# Designing an antibody against the acidic face of a bacterial CutA

The target is the divalent-cation tolerance protein CutA from a Myxococcales bacterium, and the binder is an antibody Fv. The site is awkward because it mixes two demands. Much of it is acidic, which calls for basic side chains, but greasy and aromatic patches sit among the acids and want dry, well-shaped contacts. All the structures here are models, and every effect on binding is calculated from them; none has been tested in the laboratory.

Target sequence: MRIILSTHPTENAHSFAEQLVNEGLAGCIQVQERATSIYRWQGATHREVESLLTIKTPTEMVSKLRTRFLELHPYEVPEFLPLSVDETLANQTYLDWLRGLDSNTG

Starting design, VH and VL: VH: EVQLVESGGGLVQPGGSLRLSCAASGYTLTIGKVNWVRQAPGKGLEWVGWILVSFDFATYAADFKRRFTFSLDTSKSTAYLQMNSLRAEDTAVYYCAKRTDEFKSDRQYFDVWGQGTLVTVSS VL: DIQMTQSPSSLSASVGDRVTITCSASQDIKKHLNWYQQKPGKAPKVLIYFADKLQSGVPSRFSGSGSGTDFTLTISSLQPEDFATYYCQQAFGPPFTFGQGTKVEIK

The two are predicted to dock like this:
Amino acid sequence: MRIILSTHPTENAHSFAEQLVNEGLAGCIQVQERATSIYRWQGATHREVESLLTIKTPTEMVSKLRTRFLELHPYEVPEFLPLSVDETLANQTYLDWLRGLDSNTG
Amino acid sequence: EVQLVESGGGLVQPGGSLRLSCAASGYTLTIGKVNWVRQAPGKGLEWVGWILVSFDFATYAADFKRRFTFSLDTSKSTAYLQMNSLRAEDTAVYYCAKRTDEFKSDRQYFDVWGQGTLVTVSS
Amino acid sequence: DIQMTQSPSSLSASVGDRVTITCSASQDIKKHLNWYQQKPGKAPKVLIYFADKLQSGVPSRFSGSGSGTDFTLTISSLQPEDFATYYCQQAFGPPFTFGQGTKVEIK
Repeated sequence: MRIILSTHPTENAHSFAEQLVNEGLAGCIQVQERATSIYRWQGATHREVESLLTIKTPTEMVSKLRTRFLELHPYEVPEFLPLSVDETLANQTYLDWLRGLDSNTG
Repeated sequence: EVQLVESGGGLVQPGGSLRLSCAASGYTLTIGKVNWVRQAPGKGLEWVGWILVSFDFATYAADFKRRFTFSLDTSKSTAYLQMNSLRAEDTAVYYCAKRTDEFKSDRQYFDVWGQGTLVTVSS
Repeated sequence: DIQMTQSPSSLSASVGDRVTITCSASQDIKKHLNWYQQKPGKAPKVLIYFADKLQSGVPSRFSGSGSGTDFTLTISSLQPEDFATYYCQQAFGPPFTFGQGTKVEIK
């Protein structure tokens, strides 16, 4: 099980997330609007408002998810940061639901 | 000044192969996407695909996916388009192009283009 | 794939005329539309991006409008140097498709 930290321009953040879920690439994506990103680029400090994405998907799906994510993402340098999940301490029912990425999980 | 220069075009027979180069200067190919766009004689513009430099990851328009391969040599600041199984309809001027140099933007356009290199596919 | 349809395919106009070129998308692309000018033997040059934003260094006689599926490029007073082919291009998502082009000829 992986959590992917990412961002997206707010305008299409919901539709981007819906597409990945509907294609069976993620079990759940949380979209948090109005995040301010502060970063340096080409010698200047930038301030940009965007949405945060928290993408939850089985470990075996990450490669397919990454492929599709990179095809669709508008940024020149998209953020795609996978994190490990401690499954032994997690709610197993929730993980089982995430692993059934289609209509098999009721 | 950012510049892109295509080379490697020429005459090739149907079924043949050709490798195009896109050399970048004033810009190091370490970040962003390098695009390929073609234009058949007297016709419009057609996006071929891109390669995302930081991930060495390529996306192709469907018609090209199996015959064309993008690659990079970052030590030479050069992108490559390998074209295989060429057909007469592949006759075109091939451009490499770079989208705007904005880190977090969805308002992208092709702002730097090479001069193009002509590929002619005929017997 | 998102189809982009330009109209007209060609036009002739006099210096000083107002010229209008339209572009229709096969699906909602919001404002993710760019306009390019291409002169013979040259690479395309962007004029307008994000439907209505004028690129730096482009004369103010060029303007863009529209959102969703229908977009317009306007040249308010045609100049001799404006004879060229104009292309719209959707920037909503790959494959980044272009309209078929509109050739503008000066009478």

Residues are numbered sequentially along each chain. On the target, E48 and E50 lie on strands beside Y39 and W41. E71 shares a helix with R66 and L70, and E76 sits in the loop running from H73 to V77. The VH covers most of this surface, while the VL reaches E11 and N12.

## VH G32N + R99Y + K104Y

G32, in CDR-H1, makes only light contact with the target's E76 and V77. In CDR-H3, R99 forms a salt bridge with E76 and its side chain H-bonds to the backbone of P74, while K104 pairs with E50 and packs against S37, Y39 and Y75. The triple mutant is predicted to bind much worse, so the working design is unchanged. The model finds no reliable placement for the new side chains. Losing two basic residues at once on an acidic surface may contribute, but the three mutations are not separated.

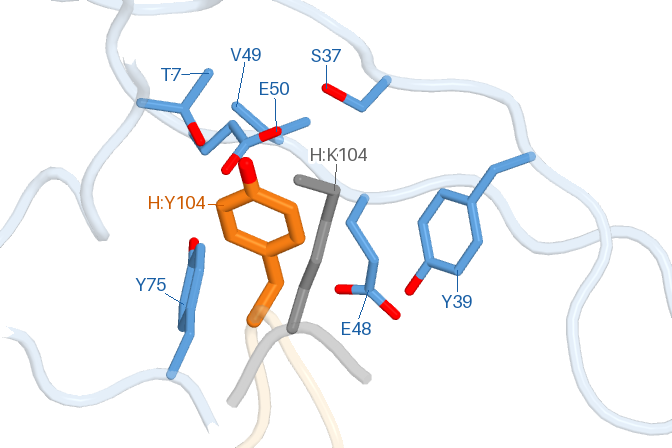
VH K104Y laid onto the earlier design's pose, with the old side chain in gray, the new one in orange and target residues including Y39, E50 and Y75 in blue. These views use one predicted model apiece and draw its polar contacts as dashes; a bond that most other predictions lack is treated as absent in the text.

## VH S105T

S105 sits near the tip of CDR-H3, just grazing the target's P74 and Y75. Threonine adds one methyl group and keeps the hydroxyl. The calculation sees no clear difference, and the mutation is not carried forward. T105 grazes the same two residues; nearby, L52 moves its packing from P78 to L70. So small a change at the edge of the contact probably has little to act on.

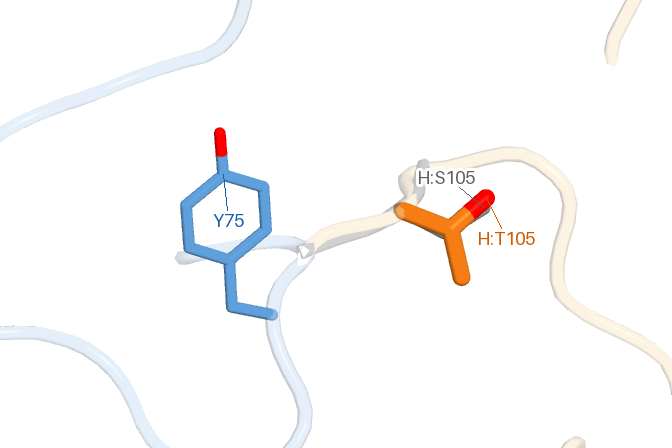
Close-up of VH S105T beside the target's Y75.

## VH D101F

D101, also in CDR-H3, H-bonds to Q42 and, through its own backbone, to W41. Phenylalanine exchanges a charge for a large aromatic ring. Predicted affinity is about level, and the working design keeps D101. F101 packs on W41, E76 and V77, but I31 loses its packing on W41 and V77, and K33 loses its H-bond to the backbone of H73. The new hydrophobic contact may simply be paid for by those losses.

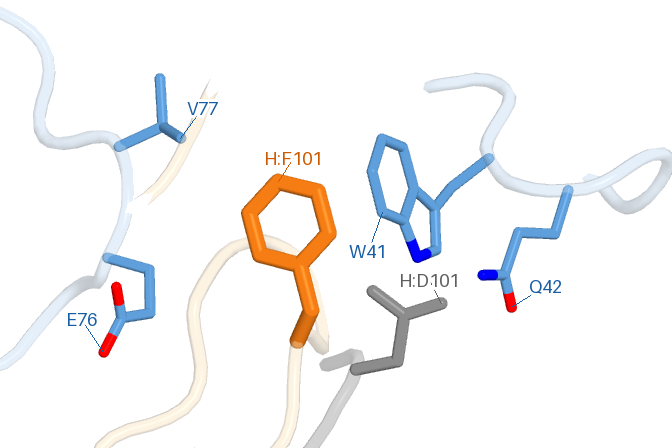
Close-up of VH D101F with the target's W41, Q42, E76 and V77.

## VH K33Y + VH F103L + VL K30S

K33, in CDR-H1, H-bonds through its side chain to the backbone of H73 and Y75, and through its own backbone to E76. F103 packs on Y39, W41 and V77. On the light chain, K30 packs on E11 and N12 and H-bonds to both. This combination is strongly disfavored by the calculation and is dropped. None of the three new residues settles into a dependable position. Two of the mutations remove a positive charge near target acids, a plausible cost, though its share cannot be told from that of F103L.

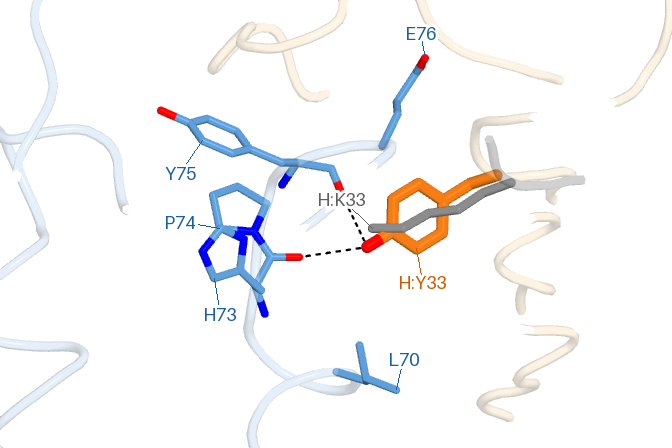
Close-up of VH K33Y with the target's L70, H73, P74, Y75 and E76.

## VH T59D + VH D106E

T59, in CDR-H2, lightly touches the target's E71. D106, in CDR-H3, packs on P9 and P74 with its charge already close to E11. One mutation adds an acid and the other lengthens one. The pair ranks far worse, and the working design stands. Neither new side chain is placed with confidence. More negative charge near E71 and a longer acid near E11 would both be expected to repel, but the design does not show which matters more.

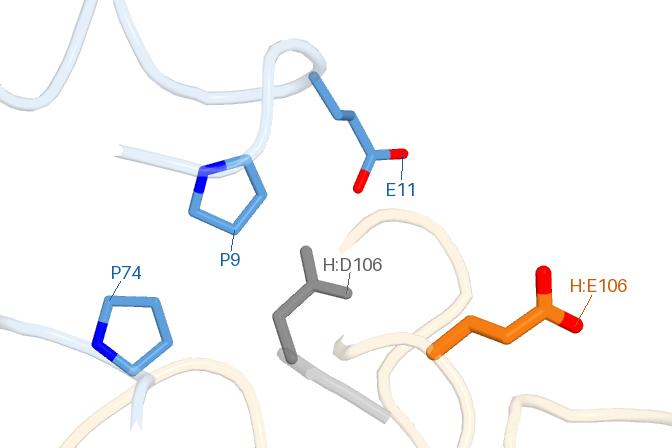
VH D106E laid onto the earlier design's pose, with the target's P9, E11 and P74.

## VH R99T

Here R99 changes alone, putting at stake its salt bridge with E76 and its H-bond to the backbone of P74. Predicted affinity barely moves, and R99 stays. T99 still H-bonds to E76, and neighbors take up new contacts: L52 packs on E76, S54 H-bonds to the backbone of E76, and Q108 to that of P74. K33, however, loses its H-bonds to the backbone of H73 and Y75. These gains and losses may roughly cancel.

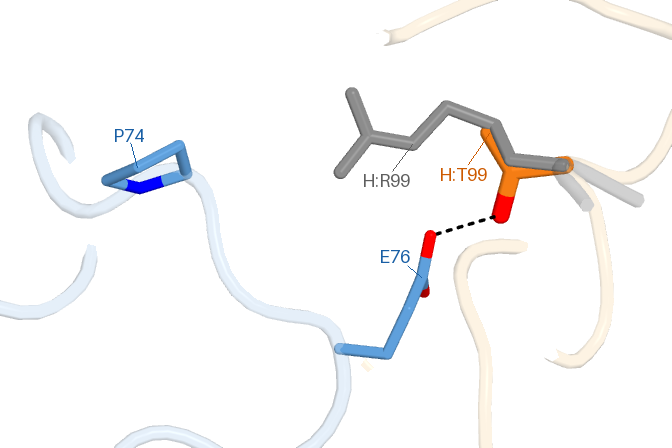
Close-up of VH R99T with the target's P74 and E76.

## VH S54D + D101F + F103P

S54, in CDR-H2, has no lasting contact with the target. D101 H-bonds to W41 and Q42, and F103 packs on Y39, W41 and V77. The triple mutant is computed to be favorable, and all three mutations enter the working design. D54 forms a salt bridge with R66, F101 packs on E76 and V77, and P103 keeps its packing on Y39 and W41 while its backbone H-bonds to Y39. E102 now H-bonds to Y39, and K33 forms a salt bridge with E76. Pairing an acid with the basic R66 is a likely help. D101F alone made no clear difference, but S54D and F103P are not separated.

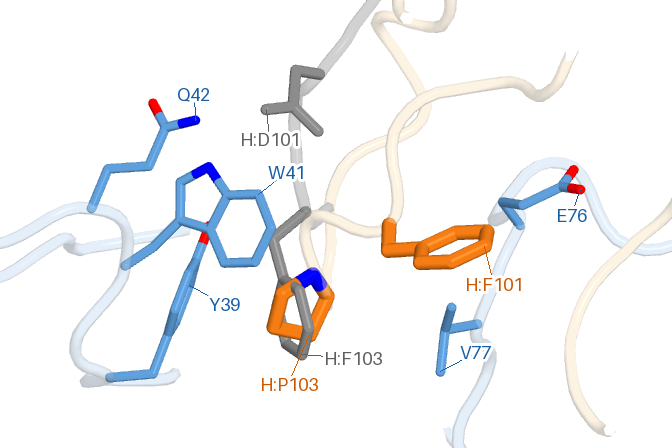
Close-up of VH F103P and D101F with the target's Y39, W41, Q42, E76 and V77.

## VH E102S + K104G

In the working design E102 H-bonds to Y39 and packs on W41, despite sitting close to the like-charged E48. K104 reaches E50 and E79 with salt bridges, H-bonds to T7 and packs across the strands. Shortening both side chains is predicted to weaken binding greatly, and neither mutation is kept. The model gives no trustworthy position for S102 or G104. Glycine has no side chain to replace what lysine did, which may explain part of the loss.

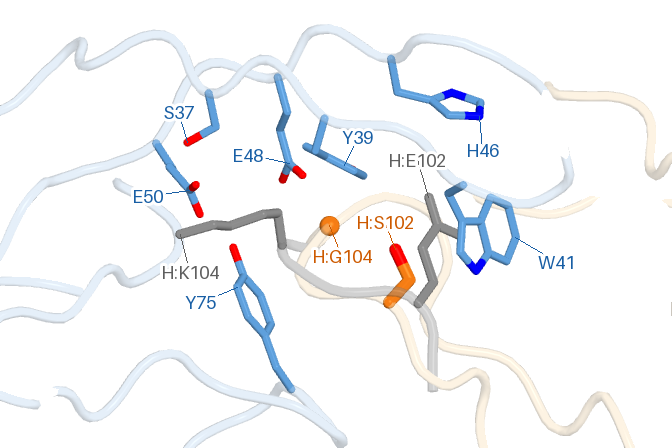
Close-up of VH K104G and E102S with target residues including Y39, W41, H46, E48 and E50.

## VH F55L + F57K

Both phenylalanines belong to CDR-H2 and face the target's helix: F55 packs on R66 and L70, F57 on T67 and E71. This double mutant ranks better, and both mutations are carried forward. L55 packs on T67 and L70, while K57 packs on E71 and forms a salt bridge with it. K104 gives up its packing on E48 and Y75. Placing a positive charge opposite E71 is the simplest explanation, though F55L may also contribute.

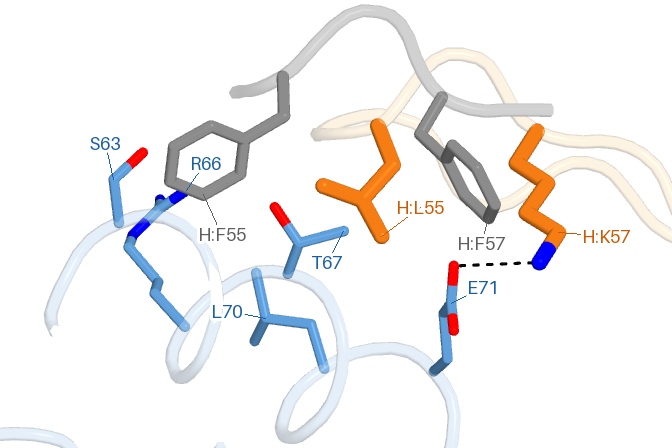
Close-up of VH F55L and F57K with the target's S63, R66, T67, L70 and E71.

## VH F101D + P103K + D106E

All three positions are in CDR-H3. F101 packs on E76 and V77, P103 packs on Y39 and W41 and H-bonds to Y39 through its backbone, and D106 packs on P9 near E11. The calculation puts this design far below the working one, which remains in place. None of the new residues finds a convincing position. An acid at 101 would face E76 with like charge, a probable penalty, but the other two mutations may matter as well.

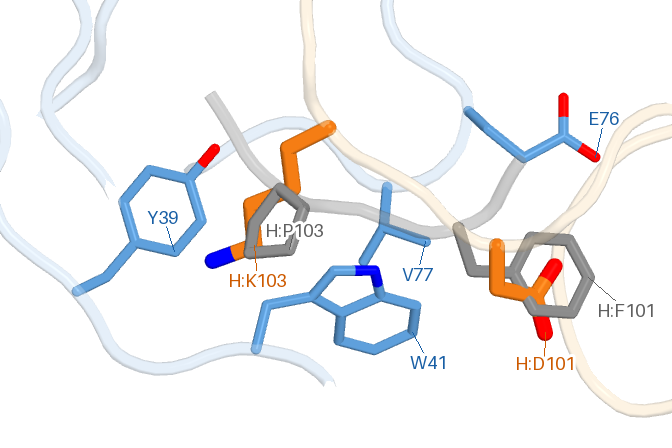
Close-up of VH P103K and F101D with the target's Y39, W41, E76 and V77.

## VH D54P + E102K

D54 holds its salt bridge with R66 and packs on L70. E102 H-bonds to Y39 and H46 and packs on Y39 and W41, still near E48. Predicted affinity is lower, and both residues are retained. Neither P54 nor K102 keeps a stable contact with the target. Proline cannot supply the charge that pairs with R66, which may account for some of the loss; the part played by E102K is unresolved.

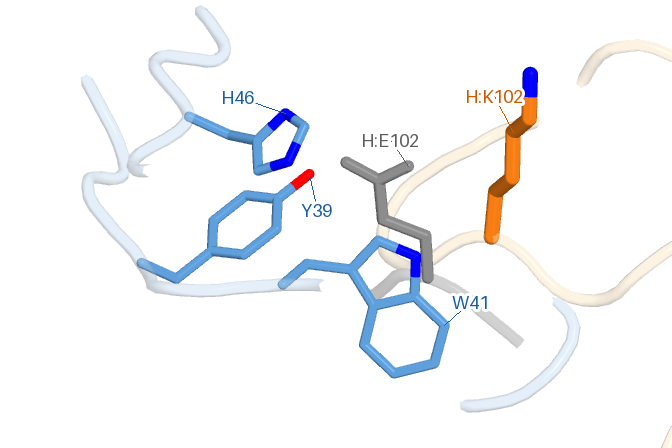
Close-up of VH E102K with the target's Y39, W41 and H46.

## VH T100G + F101L + R107Y

T100 brushes W41 and E76, F101 packs on E76 and V77, and R107 forms a salt bridge with E48. Together the mutations are computed to be highly unfavorable, and the working design does not change. L101 only skims W41, E76 and V77, and Y107 loses contact with the target. R99 regains an H-bond to the backbone of P74, evidently without compensating. A smaller side chain at 101 and a lost positive charge at 107 are both reasonable suspects.

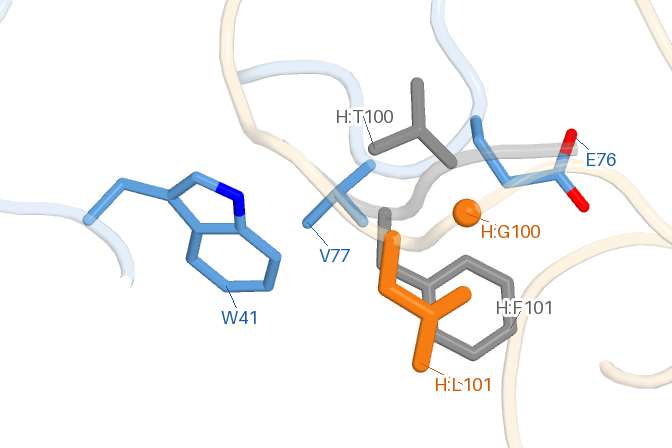
Close-up of VH F101L and T100G with the target's W41, E76 and V77.

## VH K33R

K33 now forms a salt bridge with E76, packs on it and H-bonds to it through its own backbone. Arginine keeps the positive charge on a larger head group. This single mutation is favored by the calculation, and R33 joins the working design. It preserves every contact with E76 and adds a side-chain H-bond to the backbone of L70, while P103 loses its packing on Y39. Arginine's greater capacity for H-bonding probably lets it serve the acid and the backbone together.

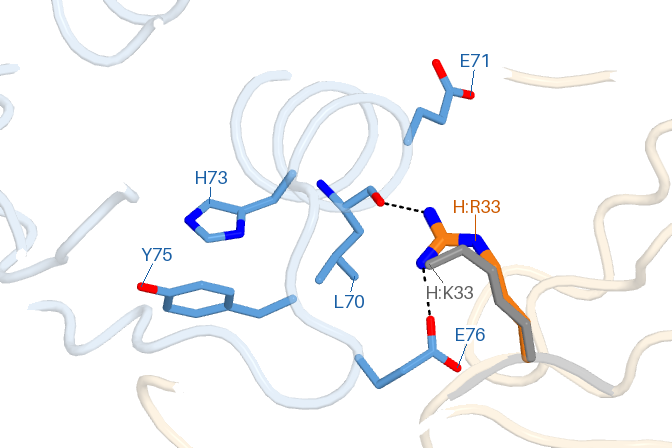
Close-up of VH K33R with the target's L70, E71, H73, Y75 and E76.

## VH S105T + VL K31G

S105 grazes Y75, and K31, in CDR-L1, has no lasting contact with the target. The pair is predicted to bind about as well as the working design, which is kept. T105 lightly touches E48 and Y75, G31 remains out of contact, and H32 of the VL loses its packing on E11. With both positions so marginal, a flat result is unsurprising.

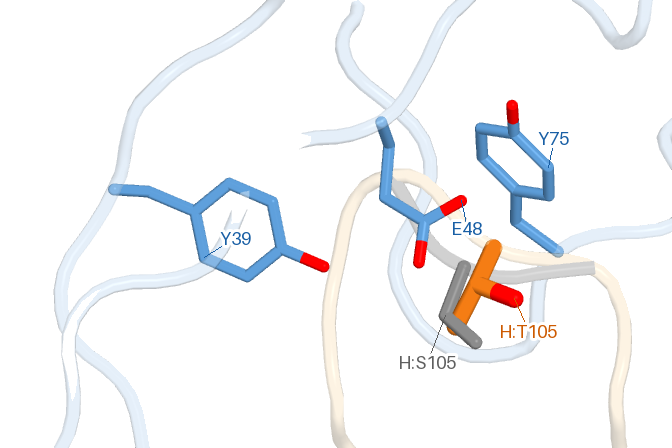
Close-up of VH S105T with the target's Y39, E48 and Y75.

## VH K104Y + VL H32R + VL F50E

K104 pairs with E50 and E79, H-bonds to T7 and packs on S37 and Y39. On the light chain, H32 H-bonds to E11 and F50 only skims it. The calculation finds no meaningful change, so none of the three is adopted. Y104 packs on T7, S37, Y39, E50 and E79 and H-bonds to E79, R32 forms a salt bridge with E11, and the new VL glutamate touches nothing steadily. Tyrosine's broad packing and the new charge pair may offset the loss of lysine's charge.

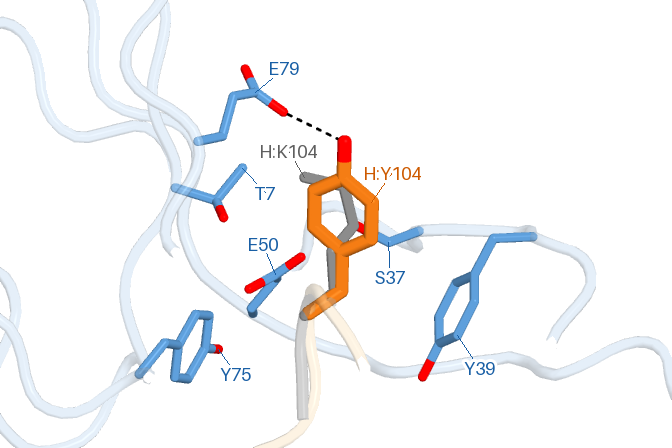
Close-up of VH K104Y with the target's T7, S37, Y39, E50, Y75 and E79.

## VH S105T + R107H

S105 again grazes Y75, and R107 now touches E48 only lightly. The double mutant ranks level with the working design and is not carried forward. T105 packs on E48, and H107 still brushes it. K104 gains a backbone H-bond to Y75, but F101 loses its packing on E76. The contacts shift in both directions and give no strong reason for a change.

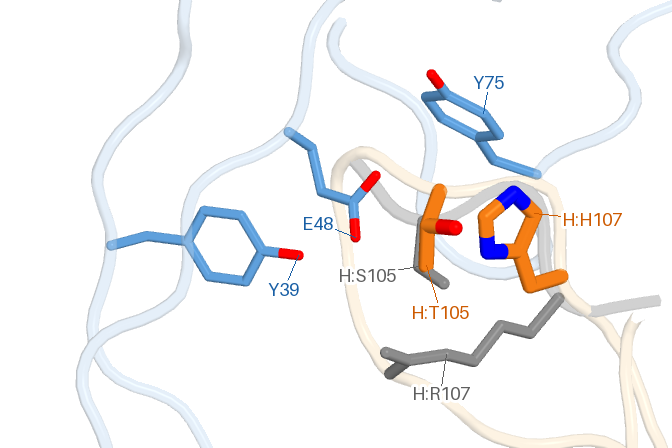
Close-up of VH S105T and R107H with the target's Y39, E48 and Y75.

## VH F101V + R107K

F101 packs on E76 and V77, and R107 lightly touches E48. Predicted affinity is much lower, and both residues stay. V101 packs on W41 instead, K107 has no stable contact, and R33 loses its packing on E76. K98 gains a salt bridge with E76 that does not rescue the design. Valine is probably too small to fill the space of the phenyl ring, though R107K may share the blame.

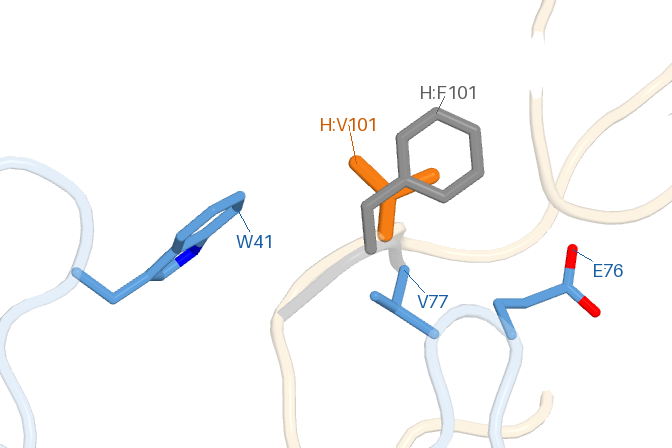
Close-up of VH F101V with the target's W41, E76 and V77.

## VH S105T alone

Without a partner mutation, S105T again tests the light contact with Y75. It is computed to be neutral, and S105 is retained. T105 packs on E48, yet this extra contact brings no clear predicted benefit, perhaps because a single methyl group adds so little.

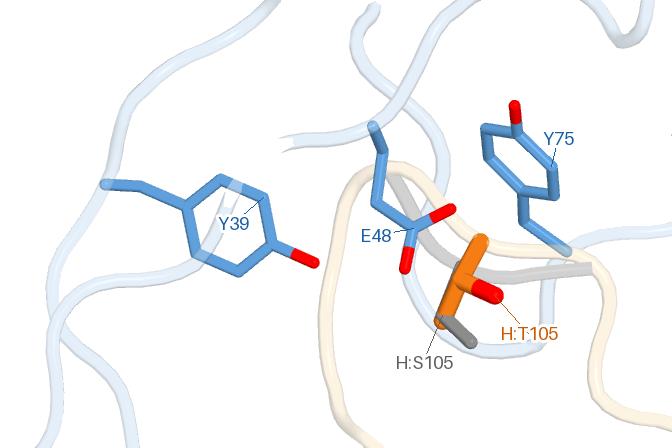
Close-up of VH S105T with the target's Y39, E48 and Y75.

## The final design

The best design carries K33R, S54D, F55L, F57K, D101F and F103P, all in the VH. It is predicted to bind far better than the starting design.

Final design, VH and VL: VH: EVQLVESGGGLVQPGGSLRLSCAASGYTLTIGRVNWVRQAPGKGLEWVGWILVDLDKATYAADFKRRFTFSLDTSKSTAYLQMNSLRAEDTAVYYCAKRTFEPKSDRQYFDVWGQGTLVTVSS VL: DIQMTQSPSSLSASVGDRVTITCSASQDIKKHLNWYQQKPGKAPKVLIYFADKLQSGVPSRFSGSGSGTDFTLTISSLQPEDFATYYCQQAFGPPFTFGQGTKVEIK

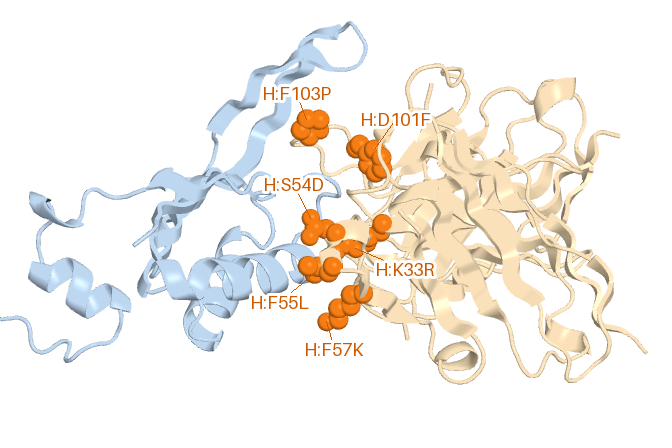
The whole final complex, with the target in pale blue, the binder in pale orange and the side chains that differ from the start as orange spheres.

## What this target wants from a binder

The predictions favor basic side chains placed against particular acids. VH position 33 gives the clearest lesson: arginine beats lysine in a direct comparison, meeting E76 and the backbone of L70. K57 opposite E71 and D54 opposite R66 follow the same charge logic, but each arrived with other mutations.

In CDR-H3, the models favor a large aromatic at 101 beside E76 and V77. Aspartate, leucine and valine there all appear in much worse designs, though never alone. Proline at 103, against Y39 and W41, belongs to a favorable set, and E102 is best left in place. Position 104 needs reach: lysine or tyrosine can serve in the later design, while glycine appears only in a poor one. R99 can become threonine without clear cost, at least in the starting design.

On the VL, K30 and H32 both engage E11, and arginine at 32 looks tolerable. Position 105 of the VH offers little leverage.

What to avoid is extra or longer acid near E11 and E71, small side chains at 101, and the loss of several charged contacts at once. Most of these warnings come from combined mutations, so they are guides for the next single-mutation comparisons rather than settled rules.